User: Which surface does this nanobody cover on its target, an XRE-family helix-turn-helix transcriptional regulator from Streptomyces?

Target sequence: MKMRAARRTARLTQQQLADRIECEVKSISRWENGYRAPDLNDLIRIADALGVPLADLVRDPAAGAGDPPAAGR

Starting nanobody: QVQLVESGGGLVQVGGSLRLSCVVSGSIRFIGRIGWYRQAPGKRREMVADIFGGDITEYAGSVKGRFTISRDNAKKTSYLQMNNVKPEDTGVYYCRLQRAGEYWGQGTQVTVSS

A model of the two together, with the target as the first chain:
């Protein structure tokens, strides 16, 4: 789950993130465990609270490497 | 609307210290990522220091160990403590807030004299 990895890399607990975006900690848990998908506004608030680009929350790590795939991949 | 105002710049002697402040005003409640950049005459604007997440900091190699970035979210303020300043630290210092886009202050001049 990209959200969990981004949060942990930013060194925030679920409770600290929930406090920053003013939501219940169980919402963070449900998003990270895949029981509920965050909407775009939620993702924007999460990215702002972590201090990371929104793309880091939604981009596949391989696709986010920046280079186009090699021809014939 | 979000505005950033830098202060604390001025003249400082080589080896001295100076503390810059950046106050964020407007309709935000939390500083998620804020940084300091500088531009010397005839040079490109460069990153100096950045703070995000749970107080994770990043520094340009040229200032590491001499400068310290911090933030106080209750005051919506970032600080740049500049110690042991050198002539190459002379320039205009800008703060930058990153939120769904970016916001810049107008800058504060720092001049290091011998």
């Amino acid at each position: 789950m990209k959200m969990r990895a981004a949060r942990r890399t930013a060194r925030l607990t679920q409770q600290q993130l929930a406090d920053r975006i003013e939501c219940e900690v169980k919402s963070i848990s449900r998003w990270e465990n895949g029981y509920r998908a965050p909407d775009l506004n939620d993702l924007i608030r999460i990215a702002d609270a972590l201090g990371v680009p929104l793309a880091d929350l939604v981009r596949d790590p391989a696709a986010g490497a920046g280079d186009p795939p090699a021809a014939g991949r | 609307q979000v505005q950033l105002v830098e202060s604390g710049g001025g003249l400082v002697q080589v080896g001295g210290s100076l503390r810059l402040s950046c106050v964020v005003s407007g309709s935000i409640r939390f500083i998620g990522r804020i940084g300091w950049y500088r531009q010397a005459p005839g040079k490109r604007r460069e990153m100096v220091a950045d703070i995000f997440g749970g107080d994770i900091t990043e520094y340009a190699g040229s200032v590491k160990g001499r400068f310290t970035i911090s933030r106080d979210n209750a005051k919506k303020t970032s600080y740049l403590q500049m110690n042991n300043v050198k002539p190459e630290d002379t320039g205009v210092y800008y703060c930058r807030l990153q939120r769904a886009g970016e916001y810049w202050g107008q800058g504060t001049q720092v001049t290091v004299s011998s």

Advisor: It covers a patch of helix ends and adjoining loops. The structures and binding outcomes here all come from prediction, with nothing measured. Numbering is sequential along each chain, without an antibody scheme.

From CDR1, Arg29 forms a salt bridge with target Glu22, Phe30 rests on target Arg20, and Arg33 hydrogen-bonds to the backbone of target Gly51. In CDR2, the backbones of Gly53 and Gly54 bond to target Arg20, Leu50 and Ala10, while Ile56 lies against target Ala10 and Arg11. From CDR3, Arg99 and Ala100 meet target Asp48. Each round mutates the parent, meaning the best design so far.

User: What does Phe52Trp do in CDR2?

Advisor: It ranks higher and becomes the parent. Phenylalanine only grazes target Leu50 and Gly51, whereas tryptophan settles against target Thr9, Ala10 and Val52. The larger ring probably covers a mostly nonpolar patch that the smaller one cannot fill.

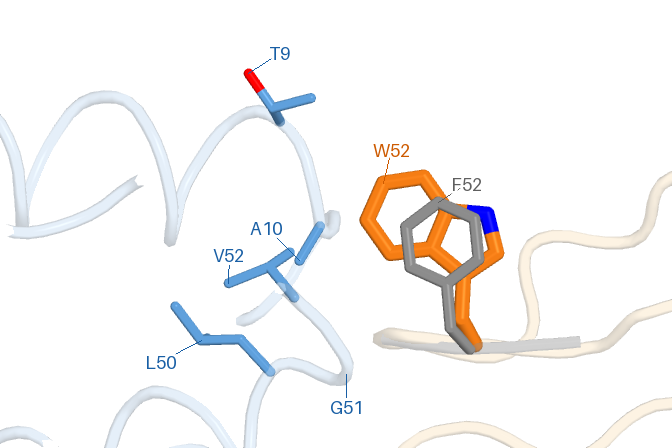
Phe52Trp beside target Thr9, Ala10 and Val52, with the old side chain gray, the new one orange and target residues blue. Only one of the repeated predictions is pictured each time, with dashes for its possible hydrogen bonds; the text follows the consensus of the predictions, so the two can differ.

User: What about Gly32Val + Gly53Ser, in CDR1 and CDR2?

Advisor: That pair is far less likely to bind, by the model, and no reliable complex emerges. Gly32 lightly brushes target Arg20 and the stretch from Asp48 to Gly51, while Gly53 bonds to target Arg20 and Leu50. Side chains may crowd this close approach, though either mutation could be responsible.

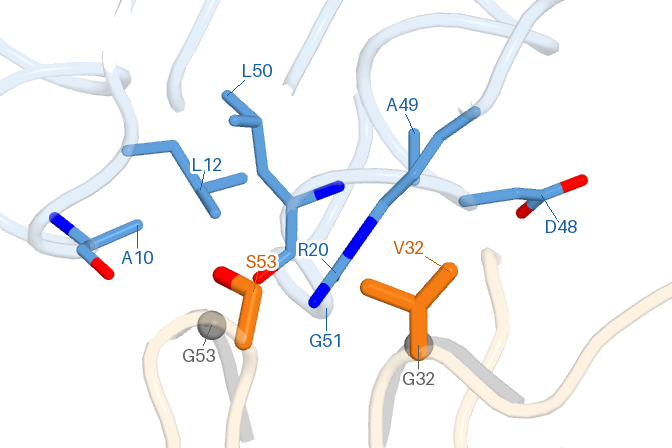
Gly32Val + Gly53Ser laid onto the parent's pose, near target Arg20, Ala49 and Leu50.

User: And Gly53Pro + Gly54Glu, both in CDR2?

Advisor: The variant ranks much lower. Proline keeps the bond to target Arg20 but, lacking an amide hydrogen, only leans on target Leu50. Glu54 touches target Leu12 and pairs with Arg20, yet loses the backbone bond to Ala10. Binder Gln98 gains contacts while Arg29, Phe30 and Ile56 each lose one, suggesting a shifted fit that the new salt bridge cannot repay.

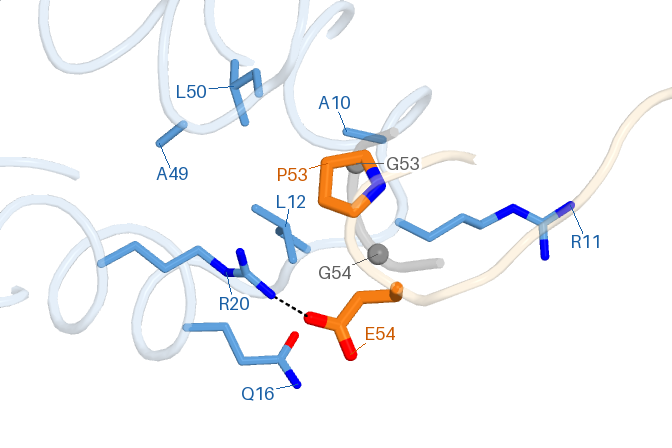
Gly53Pro + Gly54Glu among target Ala10, Leu12, Arg20 and Leu50.

User: How does Glu58Asn fare, further along CDR2?

Advisor: It ranks about level, so the parent stays. Neither residue makes a lasting contact with the target, which may be why removing the charge matters little.

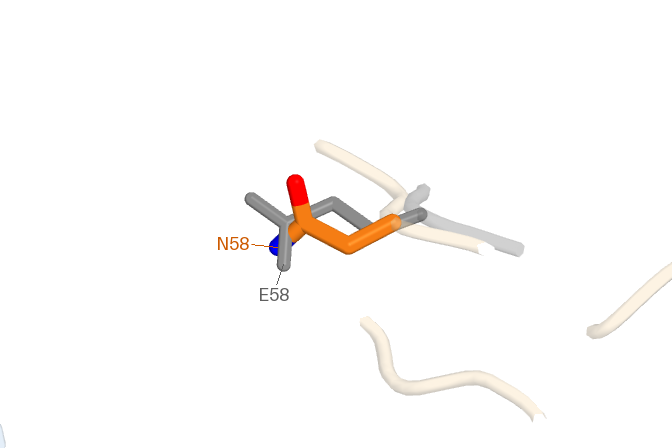
Glu58Asn, with no target residue close enough to be drawn.

User: What happens with Arg99Phe in CDR3?

Advisor: Predicted binding is essentially unchanged, and the mutation is not kept. Phenylalanine still lies against target Asp48 but gives up arginine's salt bridge, so that charge pair appears dispensable.

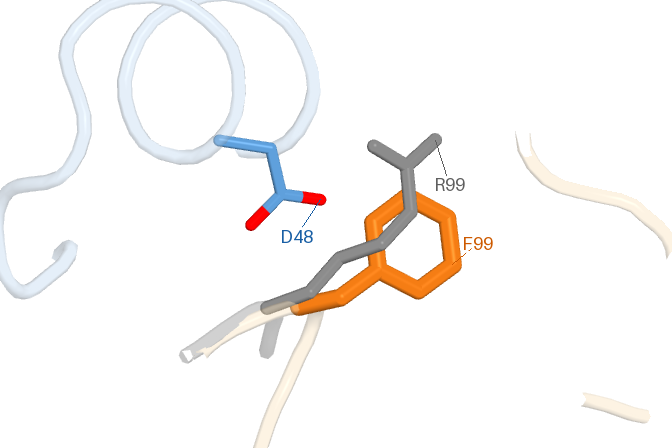
Arg99Phe beside target Asp48.

User: How about Arg33Gln + Gly53Val, across CDR1 and CDR2?

Advisor: Together they are expected to hurt badly, and the model finds no trustworthy placement. Glutamine has less reach than the arginine that bonds to target Gly51, and valine adds branching where the binder's backbone meets target Arg20 and Leu50. Either could be the cause.

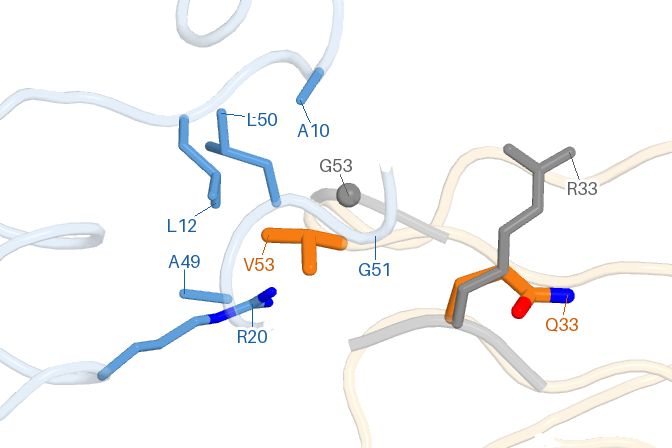
Arg33Gln + Gly53Val laid onto the parent's pose, near target Arg20, Leu50 and Gly51.

User: What comes of Arg99His + Ala100Thr in CDR3?

Advisor: This pair is predicted to bind more tightly, and both mutations carry forward. His99 stays against target Asp48 without the salt bridge. Thr100 keeps alanine's backbone bond to Asp48 and adds another hydrogen bond. A hydroxyl suits a carboxylate, making threonine a plausible contributor, although it is not tested alone.

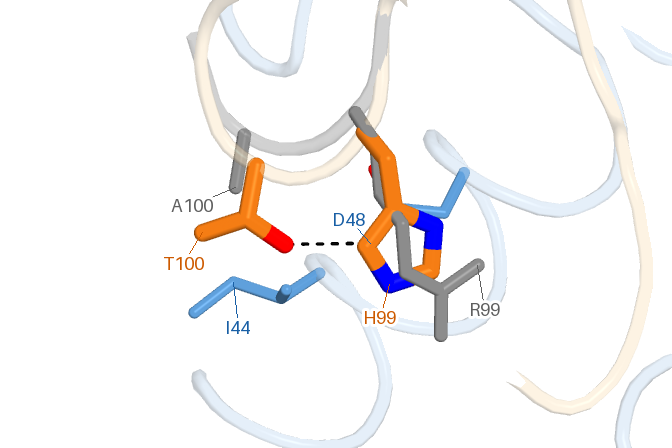
Arg99His + Ala100Thr near target Ile44 and Asp48.

User: What is the effect of Gly32His + Gly54Trp?

Advisor: They are predicted to diminish binding sharply, leaving no dependable pose. In the parent, Gly32 skims target Asp48 through Gly51, and Gly54 bonds backbone to backbone with target Ala10. There may be too little room for a ring at one or both positions.

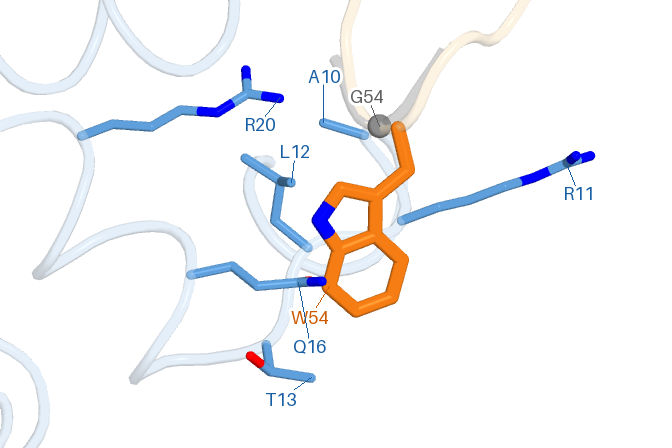
Gly54Trp laid onto the parent's pose, near target Ala10, Arg11, Leu12 and Arg20.

User: And Arg29Gln + Arg33Ser, both in CDR1?

Advisor: The design ranks far lower, with its docking uncertain. Neutral glutamine cannot form the salt bridge with target Glu22, and serine is probably too short to reach target Gly51. The round cannot separate the two effects.

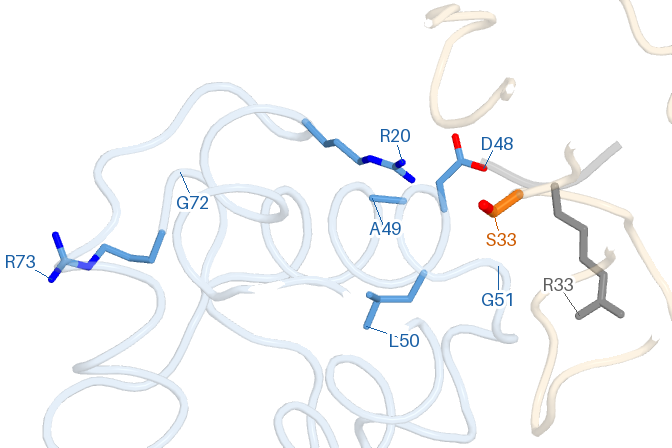
Arg33Ser near target Asp48, Leu50 and Gly51.

User: Where does Trp52Met + His99Asn land?

Advisor: Far below the parent, and without a convincing complex. Flexible methionine replaces the broad ring on target Thr9, Ala10 and Val52, while asparagine replaces the histidine on target Asp48. Given the earlier gain from tryptophan, I suspect its removal, but asparagine may contribute.

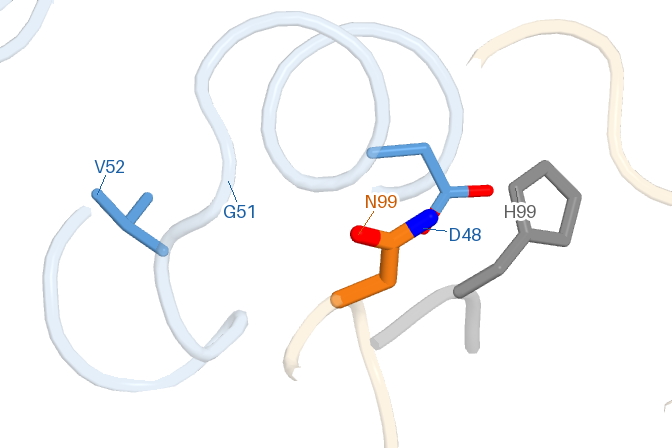
His99Asn near target Asp48, Gly51 and Val52.

User: What about Ile31Leu + Glu58Asn, in CDR1 and CDR2?

Advisor: The combination is expected to help, and it becomes the parent. Neither position steadily touches the target, before or after. Elsewhere, binder Arg29 gains contact with target Ile21, and binder Arg33 loses its hydrogen bond to target Gly51. Since Glu58Asn alone was neutral on an earlier parent, Leu31 may be adjusting CDR1, but the contacts give no clear explanation.

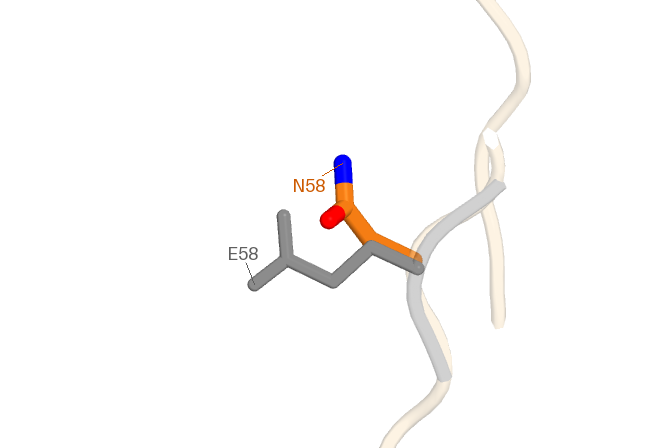
Glu58Asn, with no target residue near enough to appear.

User: How does Ile28Val + His99Leu + Gly101Leu compare?

Advisor: It is more likely to bind, by the model, and all three mutations are kept. Leu99 rests on target Asp48 as histidine did. Positions 28 in CDR1 and 101 in CDR3 have no persistent target contact in either form. The contacts therefore leave the gain unexplained, and no single mutation earns the credit.

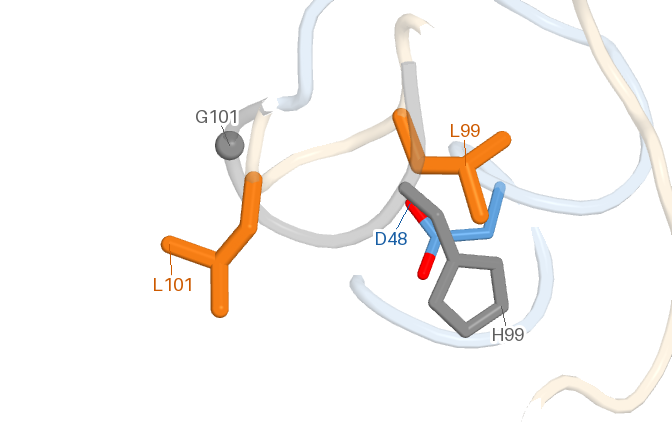
His99Leu + Gly101Leu near target Asp48.

User: What does Asp50Glu + Gly54Ala + Leu99His do?

Advisor: It makes no appreciable difference to the ranking, so the parent stands. Binder position 50 in CDR2 remains off the interface, and His99 takes leucine's place against target Asp48. Ala54 preserves the backbone bond to target Ala10 while touching Arg11 and Leu12, and binder Arg33 regains its bond to target Gly51. A methyl group seems to fit at 54, at least in this combination.

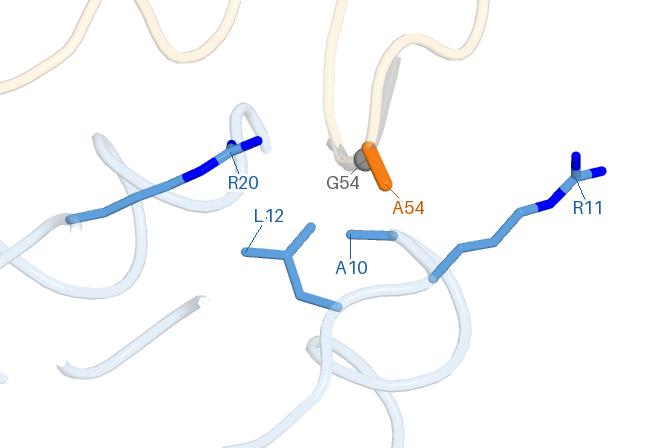
Gly54Ala beside target Ala10, Arg11, Leu12 and Arg20.

User: And Gly53Asp + Gly54Phe?

Advisor: Binding is predicted to be much weaker, and the model cannot place the nanobody with confidence. Aspartate might seem a good partner for target Arg20, but these glycines engage Arg20, Leu50 and Ala10 through their backbones. The added bulk probably prevents so close an approach.

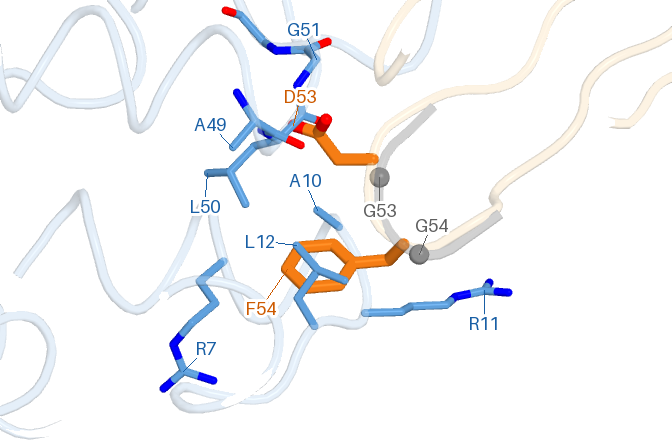
Gly53Asp + Gly54Phe laid onto the parent's pose, near target Ala10, Arg11 and Leu50.

User: What about Phe30Leu + Gly32Ala in CDR1?

Advisor: That variant ranks far lower. Leu30 still lies on target Arg20, and Ala32 presses on target Ala49 where glycine only brushed the surface. Binder Arg29 trades its contact with target Ile21 for a bond to the backbone of Arg20. Losing an aromatic face against arginine could be costly, or the methyl could displace the loop, but these modest contact changes do not settle it.

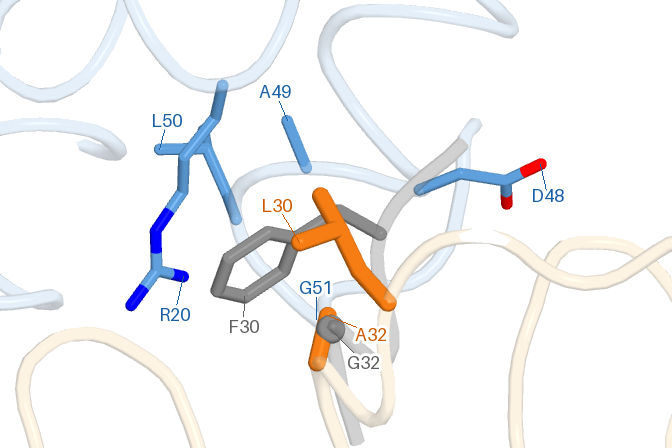
Phe30Leu + Gly32Ala near target Arg20, Ala49 and Leu50.

User: How does Phe30Tyr + Gly53Ser do?

Advisor: It is expected to hurt greatly, and no credible pose results. Tyrosine adds a hydroxyl to the ring that rests on target Arg20, and serine adds a side chain where the backbone bonds to target Arg20 and Leu50. The other variants at 53 point toward serine, without clearing tyrosine.

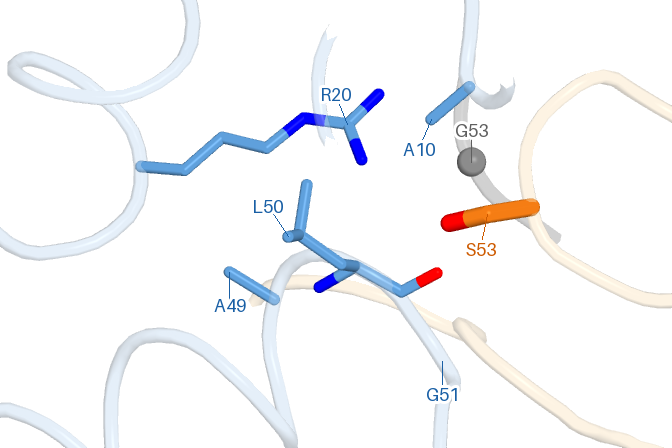
Gly53Ser near target Ala10, Arg20 and Leu50.

User: What happens with Trp52Phe + Leu99Arg, which restores two starting residues?

Advisor: The pair is predicted to diminish binding substantially. Arg99 recovers the salt bridge with target Asp48, but Phe52 leaves target Thr9, Ala10 and Val52 and merely grazes Leu50 and Gly51. This mirrors the first round and suggests that the ring's coverage outweighs the charge pair.

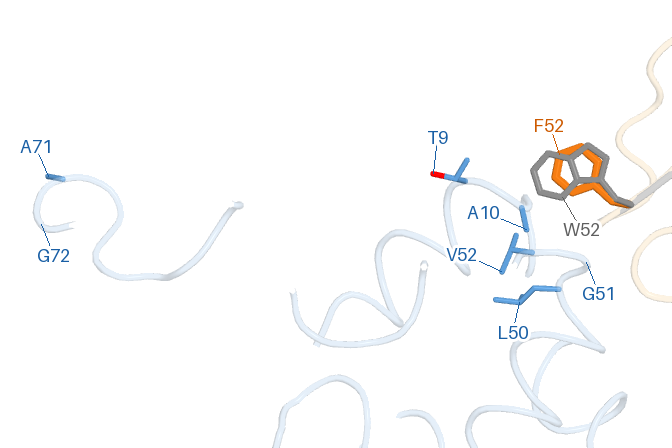
Trp52Phe near target Thr9, Ala10, Leu50, Gly51 and Val52.

User: And Trp52Phe + Ile56Glu + Leu99Arg?

Advisor: It also ranks far below the parent. Phe52 reaches only target Ala10, while Glu56 keeps isoleucine's contact with target Arg11, without a salt bridge, and loses Ala10. Binder Arg29 lets go of target Ile21. Arg99 pairs with target Asp48 and Arg33 bonds to target Gly51, but these polar gains apparently cannot replace the nonpolar packing.

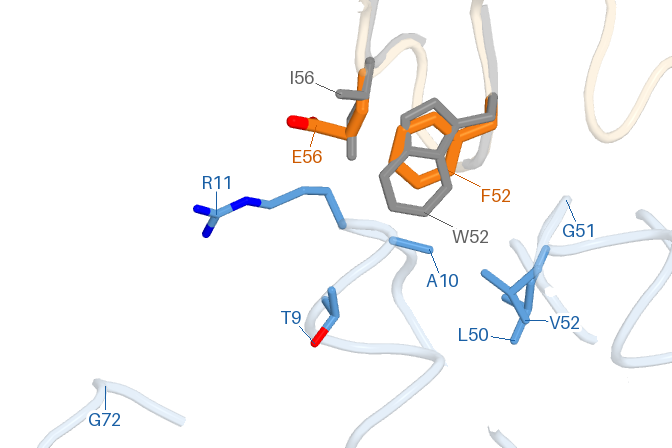
Trp52Phe + Ile56Glu near target Thr9, Ala10, Arg11 and Val52.

User: What about Gly32Ala + Gly53Gln?

Advisor: By the model, it is much less likely to bind, and its position on the target is unresolved. Both mutations add bulk where glycines lie close to target Leu50 and its neighbors, so crowding is again a reasonable inference.

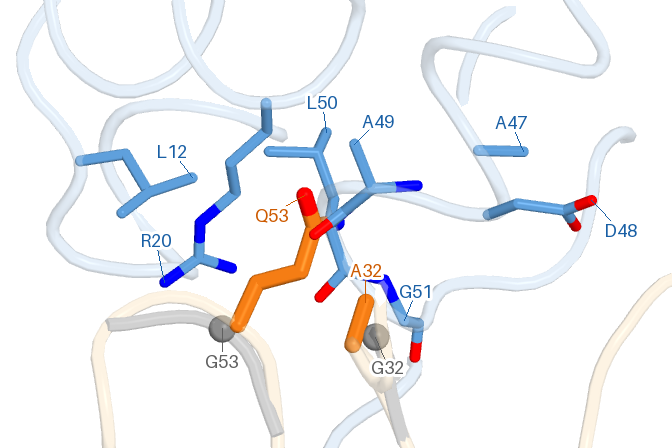
Gly32Ala + Gly53Gln laid onto the parent's pose, near target Arg20, Ala49 and Leu50.

User: Which design comes out best overall?

Advisor: The one carrying Ile28Val + Ile31Leu + Phe52Trp + Glu58Asn + Arg99Leu + Ala100Thr + Gly101Leu. It ranks far higher than the start, with a confidently predicted interface.

Final nanobody: QVQLVESGGGLVQVGGSLRLSCVVSGSVRFLGRIGWYRQAPGKRREMVADIWGGDITNYAGSVKGRFTISRDNAKKTSYLQMNNVKPEDTGVYYCRLQLTLEYWGQGTQVTVSS

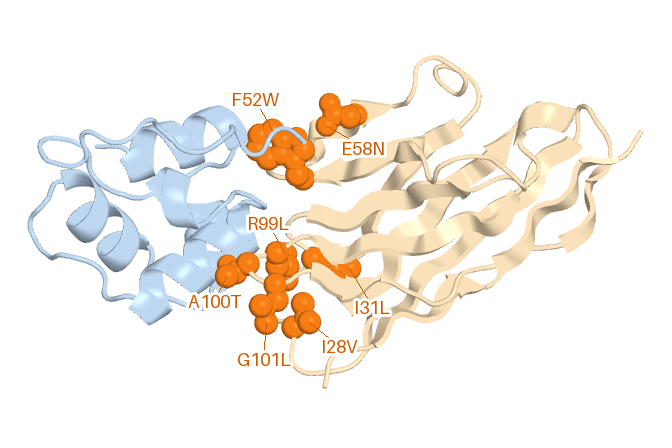
The final complex, with the target pale blue, the binder pale orange and side chains that differ from the start as orange spheres.

User: So what does this target want from a binder?

Advisor: The predictions favor a close backbone fit flanked by nonpolar packing. Tryptophan at binder position 52, covering target Thr9, Ala10 and Val52, has the clearest support. Beside it, Gly53 and Gly54 supply backbone bonds to target Arg20, Leu50 and Ala10, and Ile56 covers target Ala10 and Arg11.

In CDR1, the favored designs retain Arg29 for target Glu22, an aromatic Phe30 for target Arg20, and the long Arg33 for target Gly51, though none is tested alone. At target Asp48, they favor a hydrogen-bonding threonine at binder position 100. Position 99 accepts leucine, histidine or phenylalanine and needs no positive charge.

The predictions argue against shrinking Trp52, removing both CDR1 arginines, or trading close packing for a salt bridge. They also discourage anything larger than alanine at binder position 54 and any side chain at 32 or 53. Every variant replacing either of those two glycines ranks far lower, although each also carries a second mutation.